The target was a peptidase M48 domain-containing protein from Rhodophyticola porphyridii.

Target sequence: MNAYAAQMNASLTFLYLHELAHHTLGHLESGNRTLSISREQEAAADRWAIRIMVESDLAAPAAALPMMRFLVLLGGETLEDERRSTHPLGMRRMRDSMRYAAELHRRRGDHELADETLDAMEAAEEFMP

Starting binder sequence: MSLLAFFIINMTKEELKSFIEALKLLVERMSDADKEFKEITKKKIEFYEKYLEDPAKYYEELV

The two are predicted to dock like this:
């Protein structure tokens, strides 16, 4: 599988799992309107998606970084606007997702993959427009 | 339209087949603790397979 196909598979897997978590985690208390609680729901969905990707060995979370960068740009989000948006994918969420992925890789003994994940995350942040 | 639906309608047939196979592996590898998610994913696989066979018929439901 070439790099483009691997990035596409990881990106689609993350999007699917994140959406699935949203439906389940938000199902019980969907009337909440505070931005802080919505951010916690988004973070929980991110973490659930990352956990499943790592545990299933289906796709490497770091391969979804190009998509995550795209979503940050598409959302029009700035650091200031993150506190006002209900569902933004921001730099903070991208960073936290990759840190969590690296932690999971380390727990499984995959220290090289954990280092590669953090290196990819730092490179993605450095080249953000 | 959801971002996932946007990507699905723009996939080649082969890319969509690959994604469906990835979802099947996901179902196989998810633990029983995630049973509800597994069942939802099985239903999604059935739908995506129908869409793959006849996109025009299932386009409106996808989006």

All structures and outcomes were computed rather than measured, and every judgement of binding rests on a predicted score for the interface.

## Round 1: D34Y

The binder's loop residue D34 formed a salt bridge with target R51. With D34Y, the design scored level with the baseline, which remained the starting design. The tyrosine packed on target I52 and hydrogen-bonded to E55, perhaps making up for the lost charge pair.

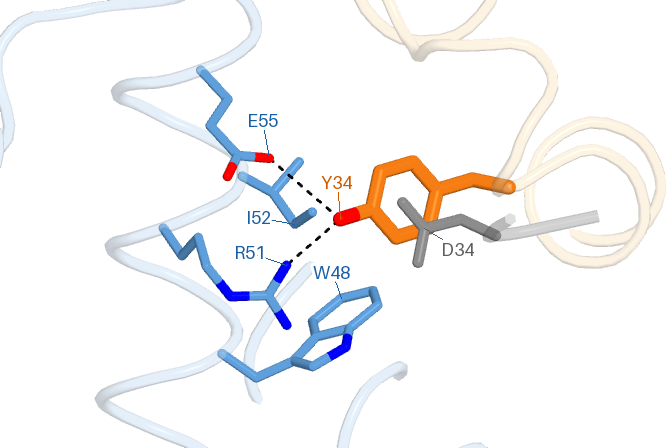
D34Y with target W48, R51, I52 and E55; in the close-ups the old side chain is gray, the new one orange and target residues blue. In every panel, a dashed line is a polar contact in that particular model; the text follows the consensus of the predictions, so the two can differ.

## Round 2: L23H

L23, in the binder's second helix, lay against target Y16. L23H ranked far lower than the baseline. The complex could not be modelled with confidence, but a polar imidazole was probably a poor substitute for leucine against this aromatic ring.

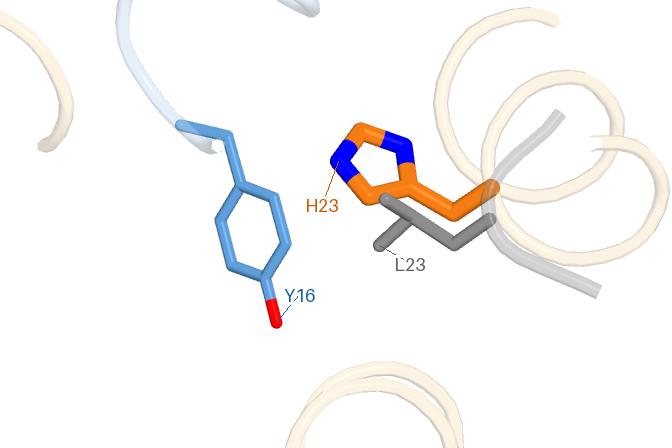
L23H beside target Y16.

## Round 3: L4N

The binder's first helix also reached target Y16, through L4. The L4N variant was inferior by the score and had no reliable pose. Asparagine likely offered too little nonpolar surface to cover the tyrosine.

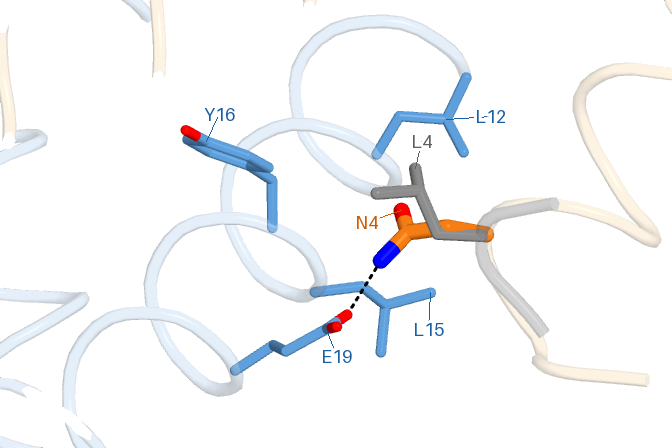
L4N with target L12, L15, Y16 and E19.

## Round 4: L25I

L25I changed a second-helix binder residue that packed on L58, in a target loop. The ranking was essentially unchanged, and the baseline stayed. Isoleucine kept the contact, suggesting that either branching pattern suited this spot.

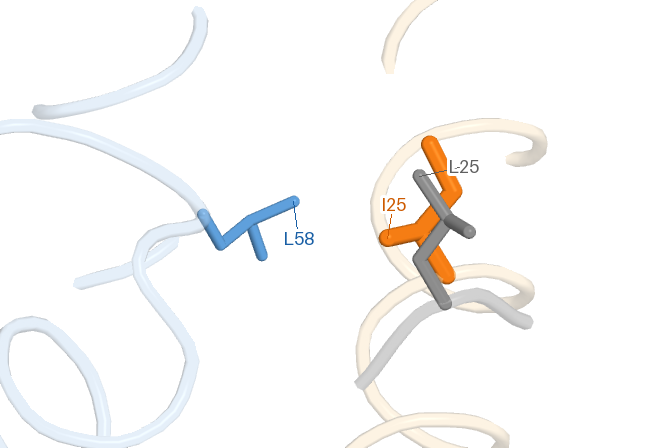
L25I beside target L58.

## Round 5: K44L

K44, in the binder's third helix, rested on target Y16. K44L scored below the baseline. No dependable pose emerged. Lysine's long, flexible chain and terminal charge may have suited the ring better than a shorter, branched group.

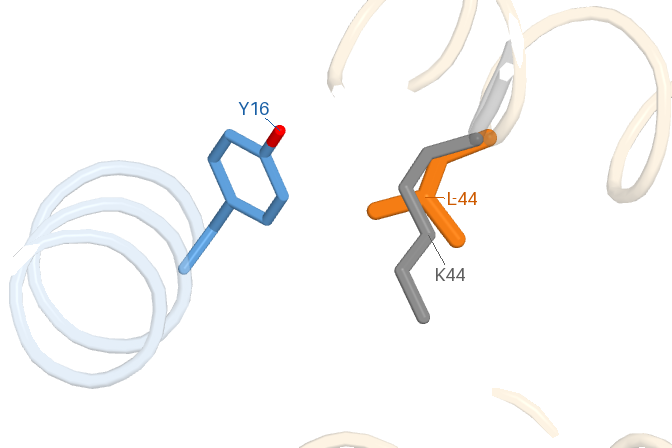
K44L beside target Y16.

## Round 6: F19Y and T41I

Binder F19 packed on target L12, while binder T41 both touched and hydrogen-bonded to target Y16. Together, F19Y and T41I ranked lower, leaving the binding mode uncertain. One edit added a hydroxyl at a nonpolar contact and the other removed a hydrogen-bonding one, so either could have been responsible.

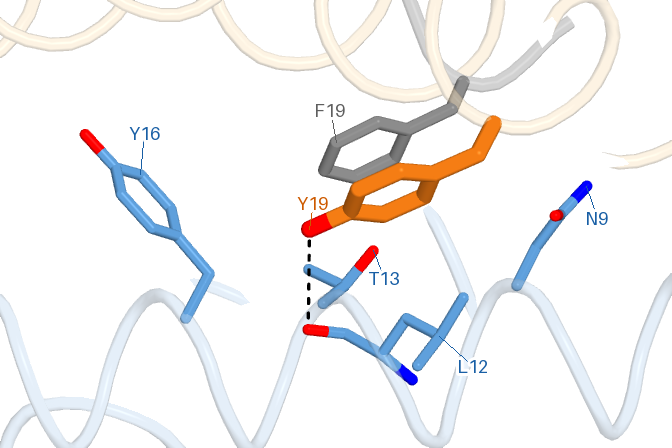
F19Y with target N9, L12, T13 and Y16.

## Round 7: R29N and I40H

Binder R29 hydrogen-bonded to the backbone of target S56 and D57 and lay against S56; binder I40 contacted target L20. The combination of R29N and I40H was inferior by the score. Its pose was unresolved. Asparagine may have been too short to reach that backbone, or histidine too polar for L20.

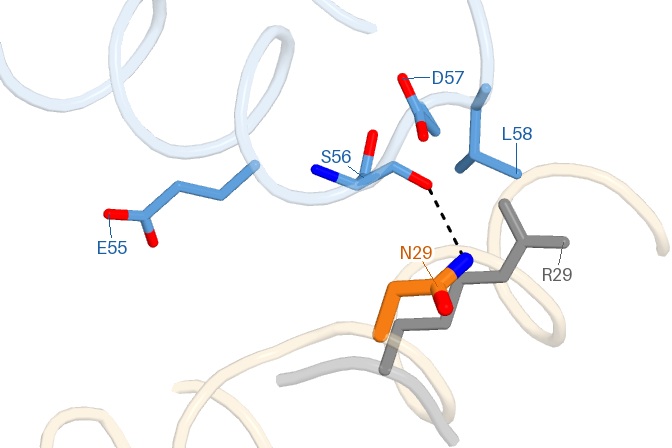
R29N with target E55, S56, D57 and L58.

## Round 8: I40V

I40V shortened the binder side chain on target L20 by one carbon. It scored about the same, so the baseline was retained. Valine still reached L20, and the extra carbon was apparently dispensable.

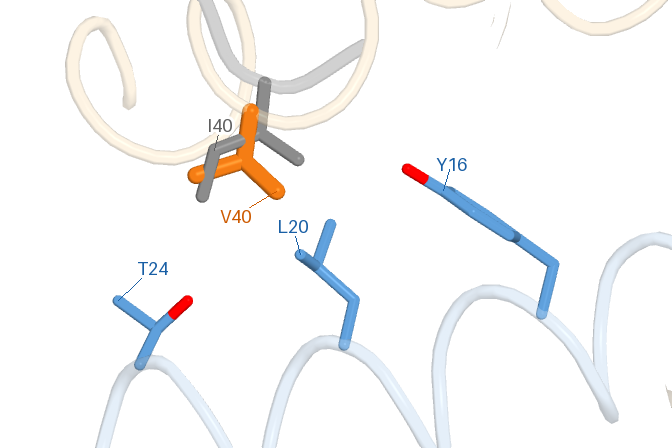
I40V with target Y16, L20 and T24.

## Round 9: D34Q and T41F

D34Q replaced the binder's salt-bridge partner for target R51, and T41F its hydrogen-bond partner for target Y16. The pair scored far below the baseline, with no trustworthy pose. Since D34 had proved replaceable in round 1, suspicion fell on the bulky phenylalanine, though this round could not separate the edits.

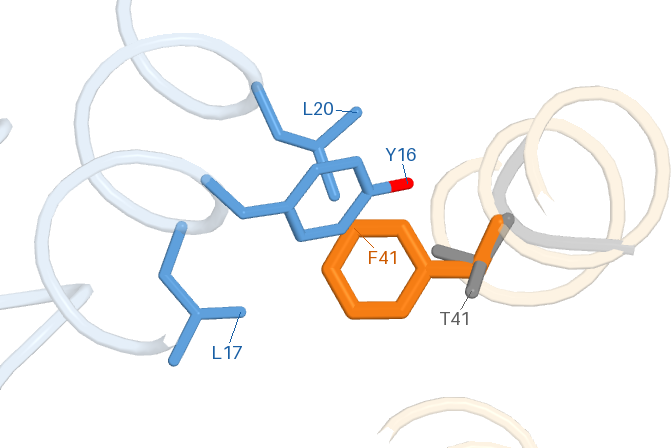
T41F, laid onto the earlier design's pose, with target Y16, L17 and L20.

## Round 10: S18E

S18, in the binder's second helix, only grazed target N9. S18E made no real difference to the ranking and was not kept. Glutamate brushed target A5 and N9, probably too lightly to matter.

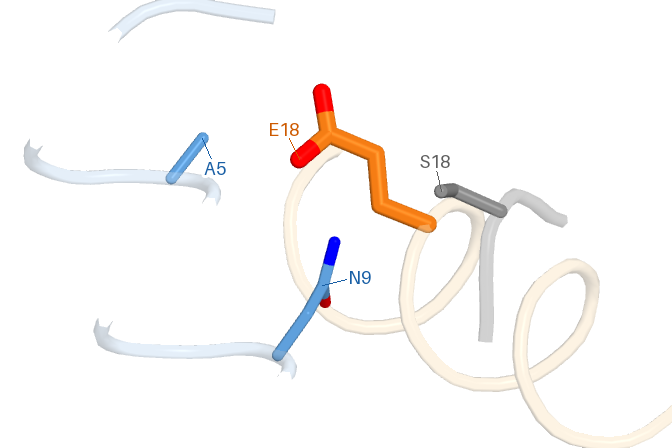
S18E with target A5 and N9.

## Round 11: R29L and D34T

R29L and D34T replaced the binder residues that bonded to the target's S56 and D57 backbone and to its R51, respectively. This variant was far inferior by the score, and its placement was uncertain. Leucine cannot make arginine's side-chain hydrogen bonds, a plausible cause, but losing the salt bridge may have contributed.

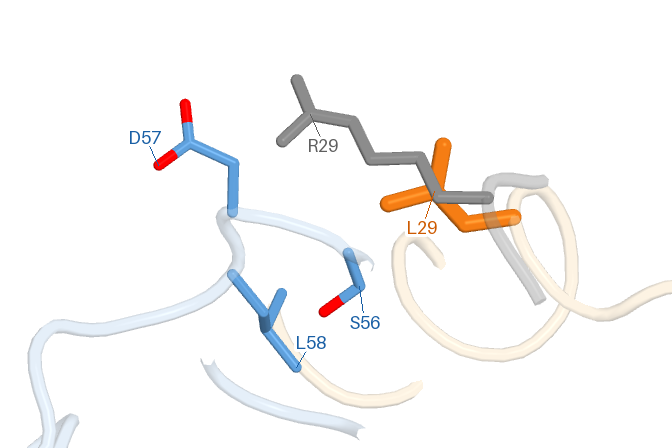
R29L with target S56, D57 and L58.

## Round 12: A22V

A22, in the binder's second helix, made only glancing contact with target L58. A22V ranked higher and became the baseline. Valine packed on both L58 and N9 of the target, suggesting that it filled space alanine had left empty. Binder R29 also gained contact with target L58, while binder L26 lost contact with target L17.

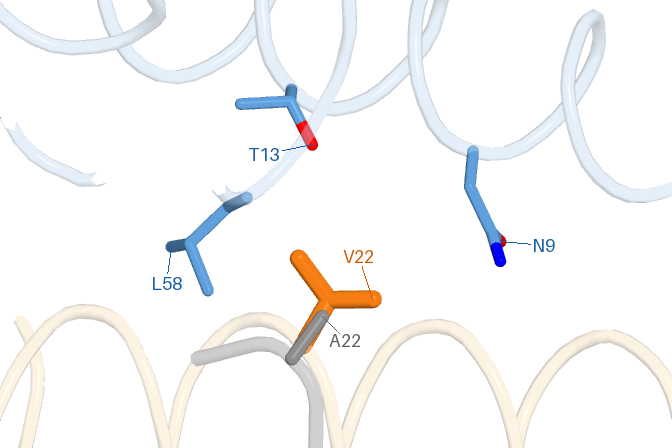
A22V with target N9, T13 and L58.

## Round 13: L4I and S18D

In this baseline, binder L4 lay on target Y16 and binder S18 hydrogen-bonded to target N9. With L4I and S18D, the design scored below it. Isoleucine touched target L15, Y16 and E19, but aspartate made no lasting contact, and a hydrogen bond from binder E15 to target Y4 disappeared. The lost bonds may have outweighed the wider packing, though neither edit was tested alone.

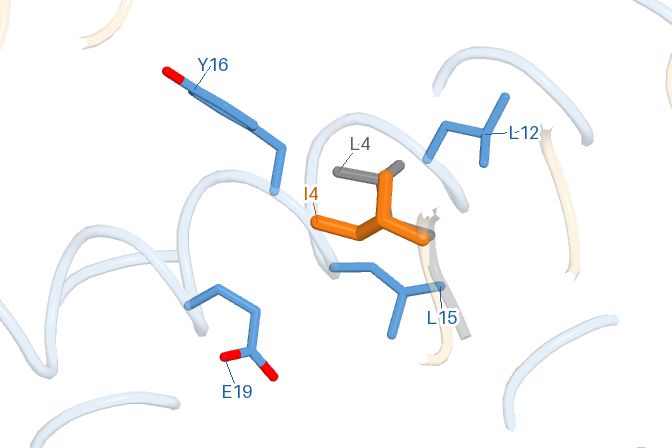
L4I with target L12, L15, Y16 and E19.

## Round 14: V22Y and L26R

Binder V22 contacted target N9 and L58, and binder L26 sat against target Y16 and L58. V22Y with L26R ranked far lower. No pose was convincing. Tyrosine may have overfilled the space, or arginine may have brought an unpaired charge into a nonpolar patch.

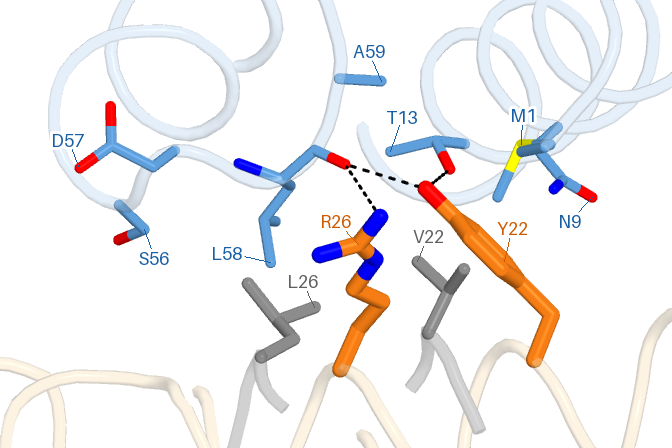
V22Y and L26R with target M1, N9, T13, S56, D57, L58 and A59.

## Round 15: F7G

F7, in the binder's first helix, covered target L12, L15 and M67. By the score, F7G was inferior. Glycine hardly reached L12, and binder L25 and R29 both lost contact with target L58, although binder E15 now packed on target Y4. Removing the ring probably left a hydrophobic patch uncovered, and glycine may also have loosened the helix.

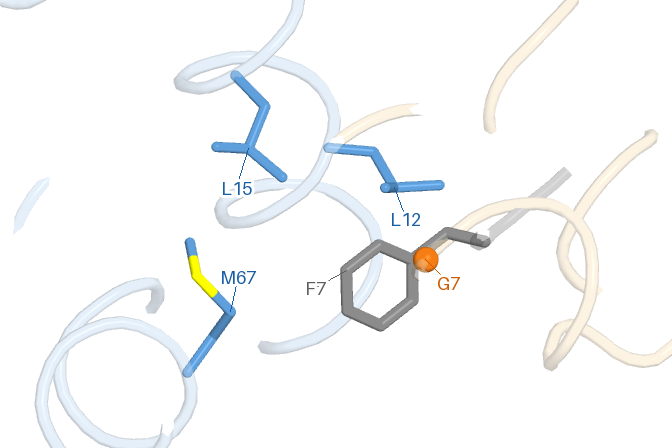
F7G with target L12, L15 and M67.

## Round 16: T41F

T41F, this time alone, replaced the binder threonine that packed on and hydrogen-bonded to target Y16. It scored far below the baseline and could not be placed reliably. This edit was therefore damaging by itself. Both substitutions tried here, isoleucine and phenylalanine, added bulk and removed the hydroxyl, suggesting a need for a small hydrogen-bonding residue.

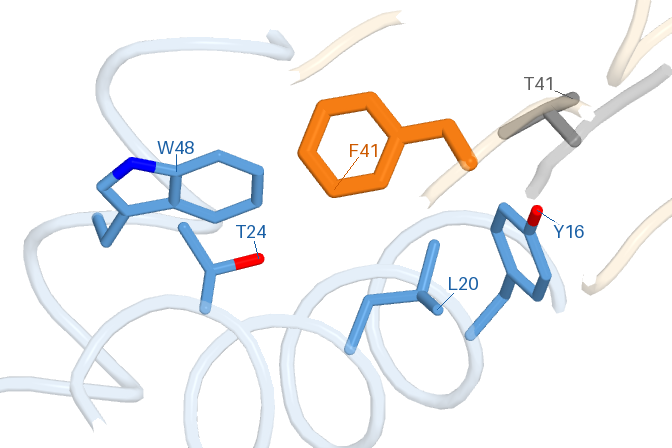
T41F with target Y16, L20, T24 and W48.

## Round 17: F37D

F37, in the binder's third helix, packed against target L20, T24 and W48. F37D was superior by the score and was carried forward. Aspartate gave up W48, kept L20 and hydrogen-bonded to T24. Binder L26 regained target L17, while binder R29 lost target L58. A polar partner may have suited T24's hydroxyl, or the smaller side chain may have let the helices settle differently.

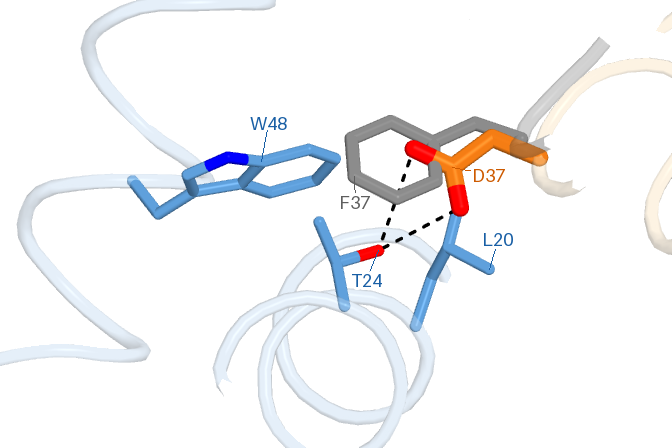
F37D with target L20, T24 and W48.

## Round 18: N10Q and L52A

Neither N10, in the binder's first helix, nor L52, in its third, had a persistent target contact. N10Q with L52A ranked higher and became the baseline. The new residues also lacked steady contacts, and the only gain was renewed packing of binder V22 on target L58. The contacts did not clearly explain the result, and neither edit could be credited alone.

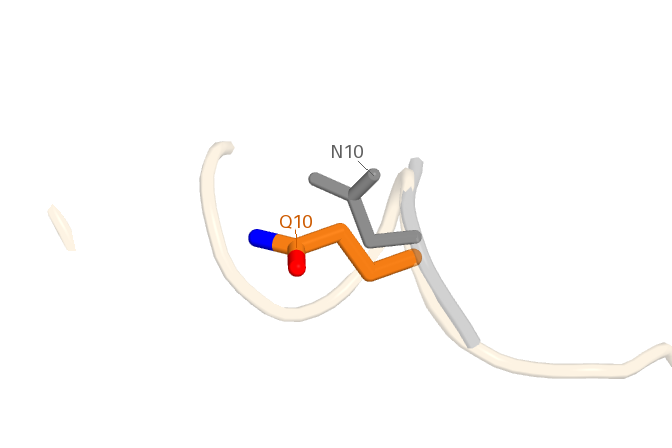
N10Q, with no target residue close enough to be drawn.

## What the predictions favored

The best design carried N10Q, A22V, F37D and L52A. It scored far above the starting design, and its interface was predicted with confidence.

Final binder sequence: MSLLAFFIIQMTKEELKSFIEVLKLLVERMSDADKEDKEITKKKIEFYEKYAEDPAKYYEELV

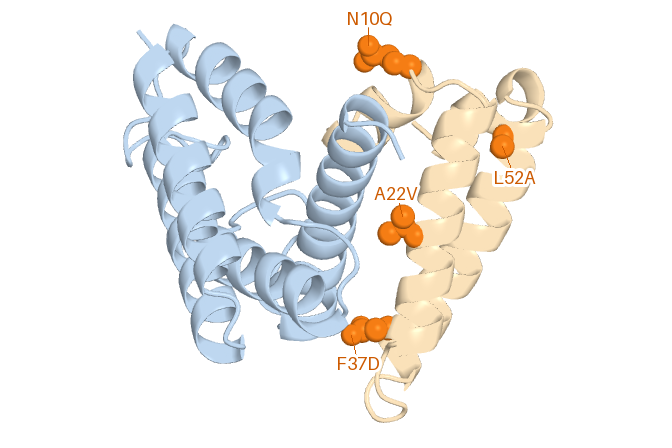
The final complex, with the target pale blue, the binder pale orange and side chains that differ from the start as orange spheres.

The predictions favored a largely nonpolar interface centered on target Y16, surrounded by binder L4, L23, L26, T41 and K44. The preferred residues were leucine at 4 and 23, a small hydrogen-bonding threonine at 41 and lysine over leucine at 44. Nearby, binder F7 supplied a large hydrophobic group for target L12, L15 and M67, alongside the binder's L3, M11 and F19.

Against target L58, the models preferred valine to alanine at binder position 22 and accepted leucine or isoleucine at 25. Against target L20, isoleucine or valine served at binder position 40. Polar contacts completed the site: binder D37, favored over phenylalanine, bonded to target T24, binder S18 to target N9, and binder R29 to the target's S56 and D57 backbone. Support for keeping R29 came only from paired edits, while binder D34's salt bridge appeared dispensable.

The predictions argued against polar replacements at binder positions 4 and 23, removal of the ring at 7 and a bulky nonpolar group at 41. Less certainly, because the edits came together, they also disfavored tyrosine at 22 and arginine at 26.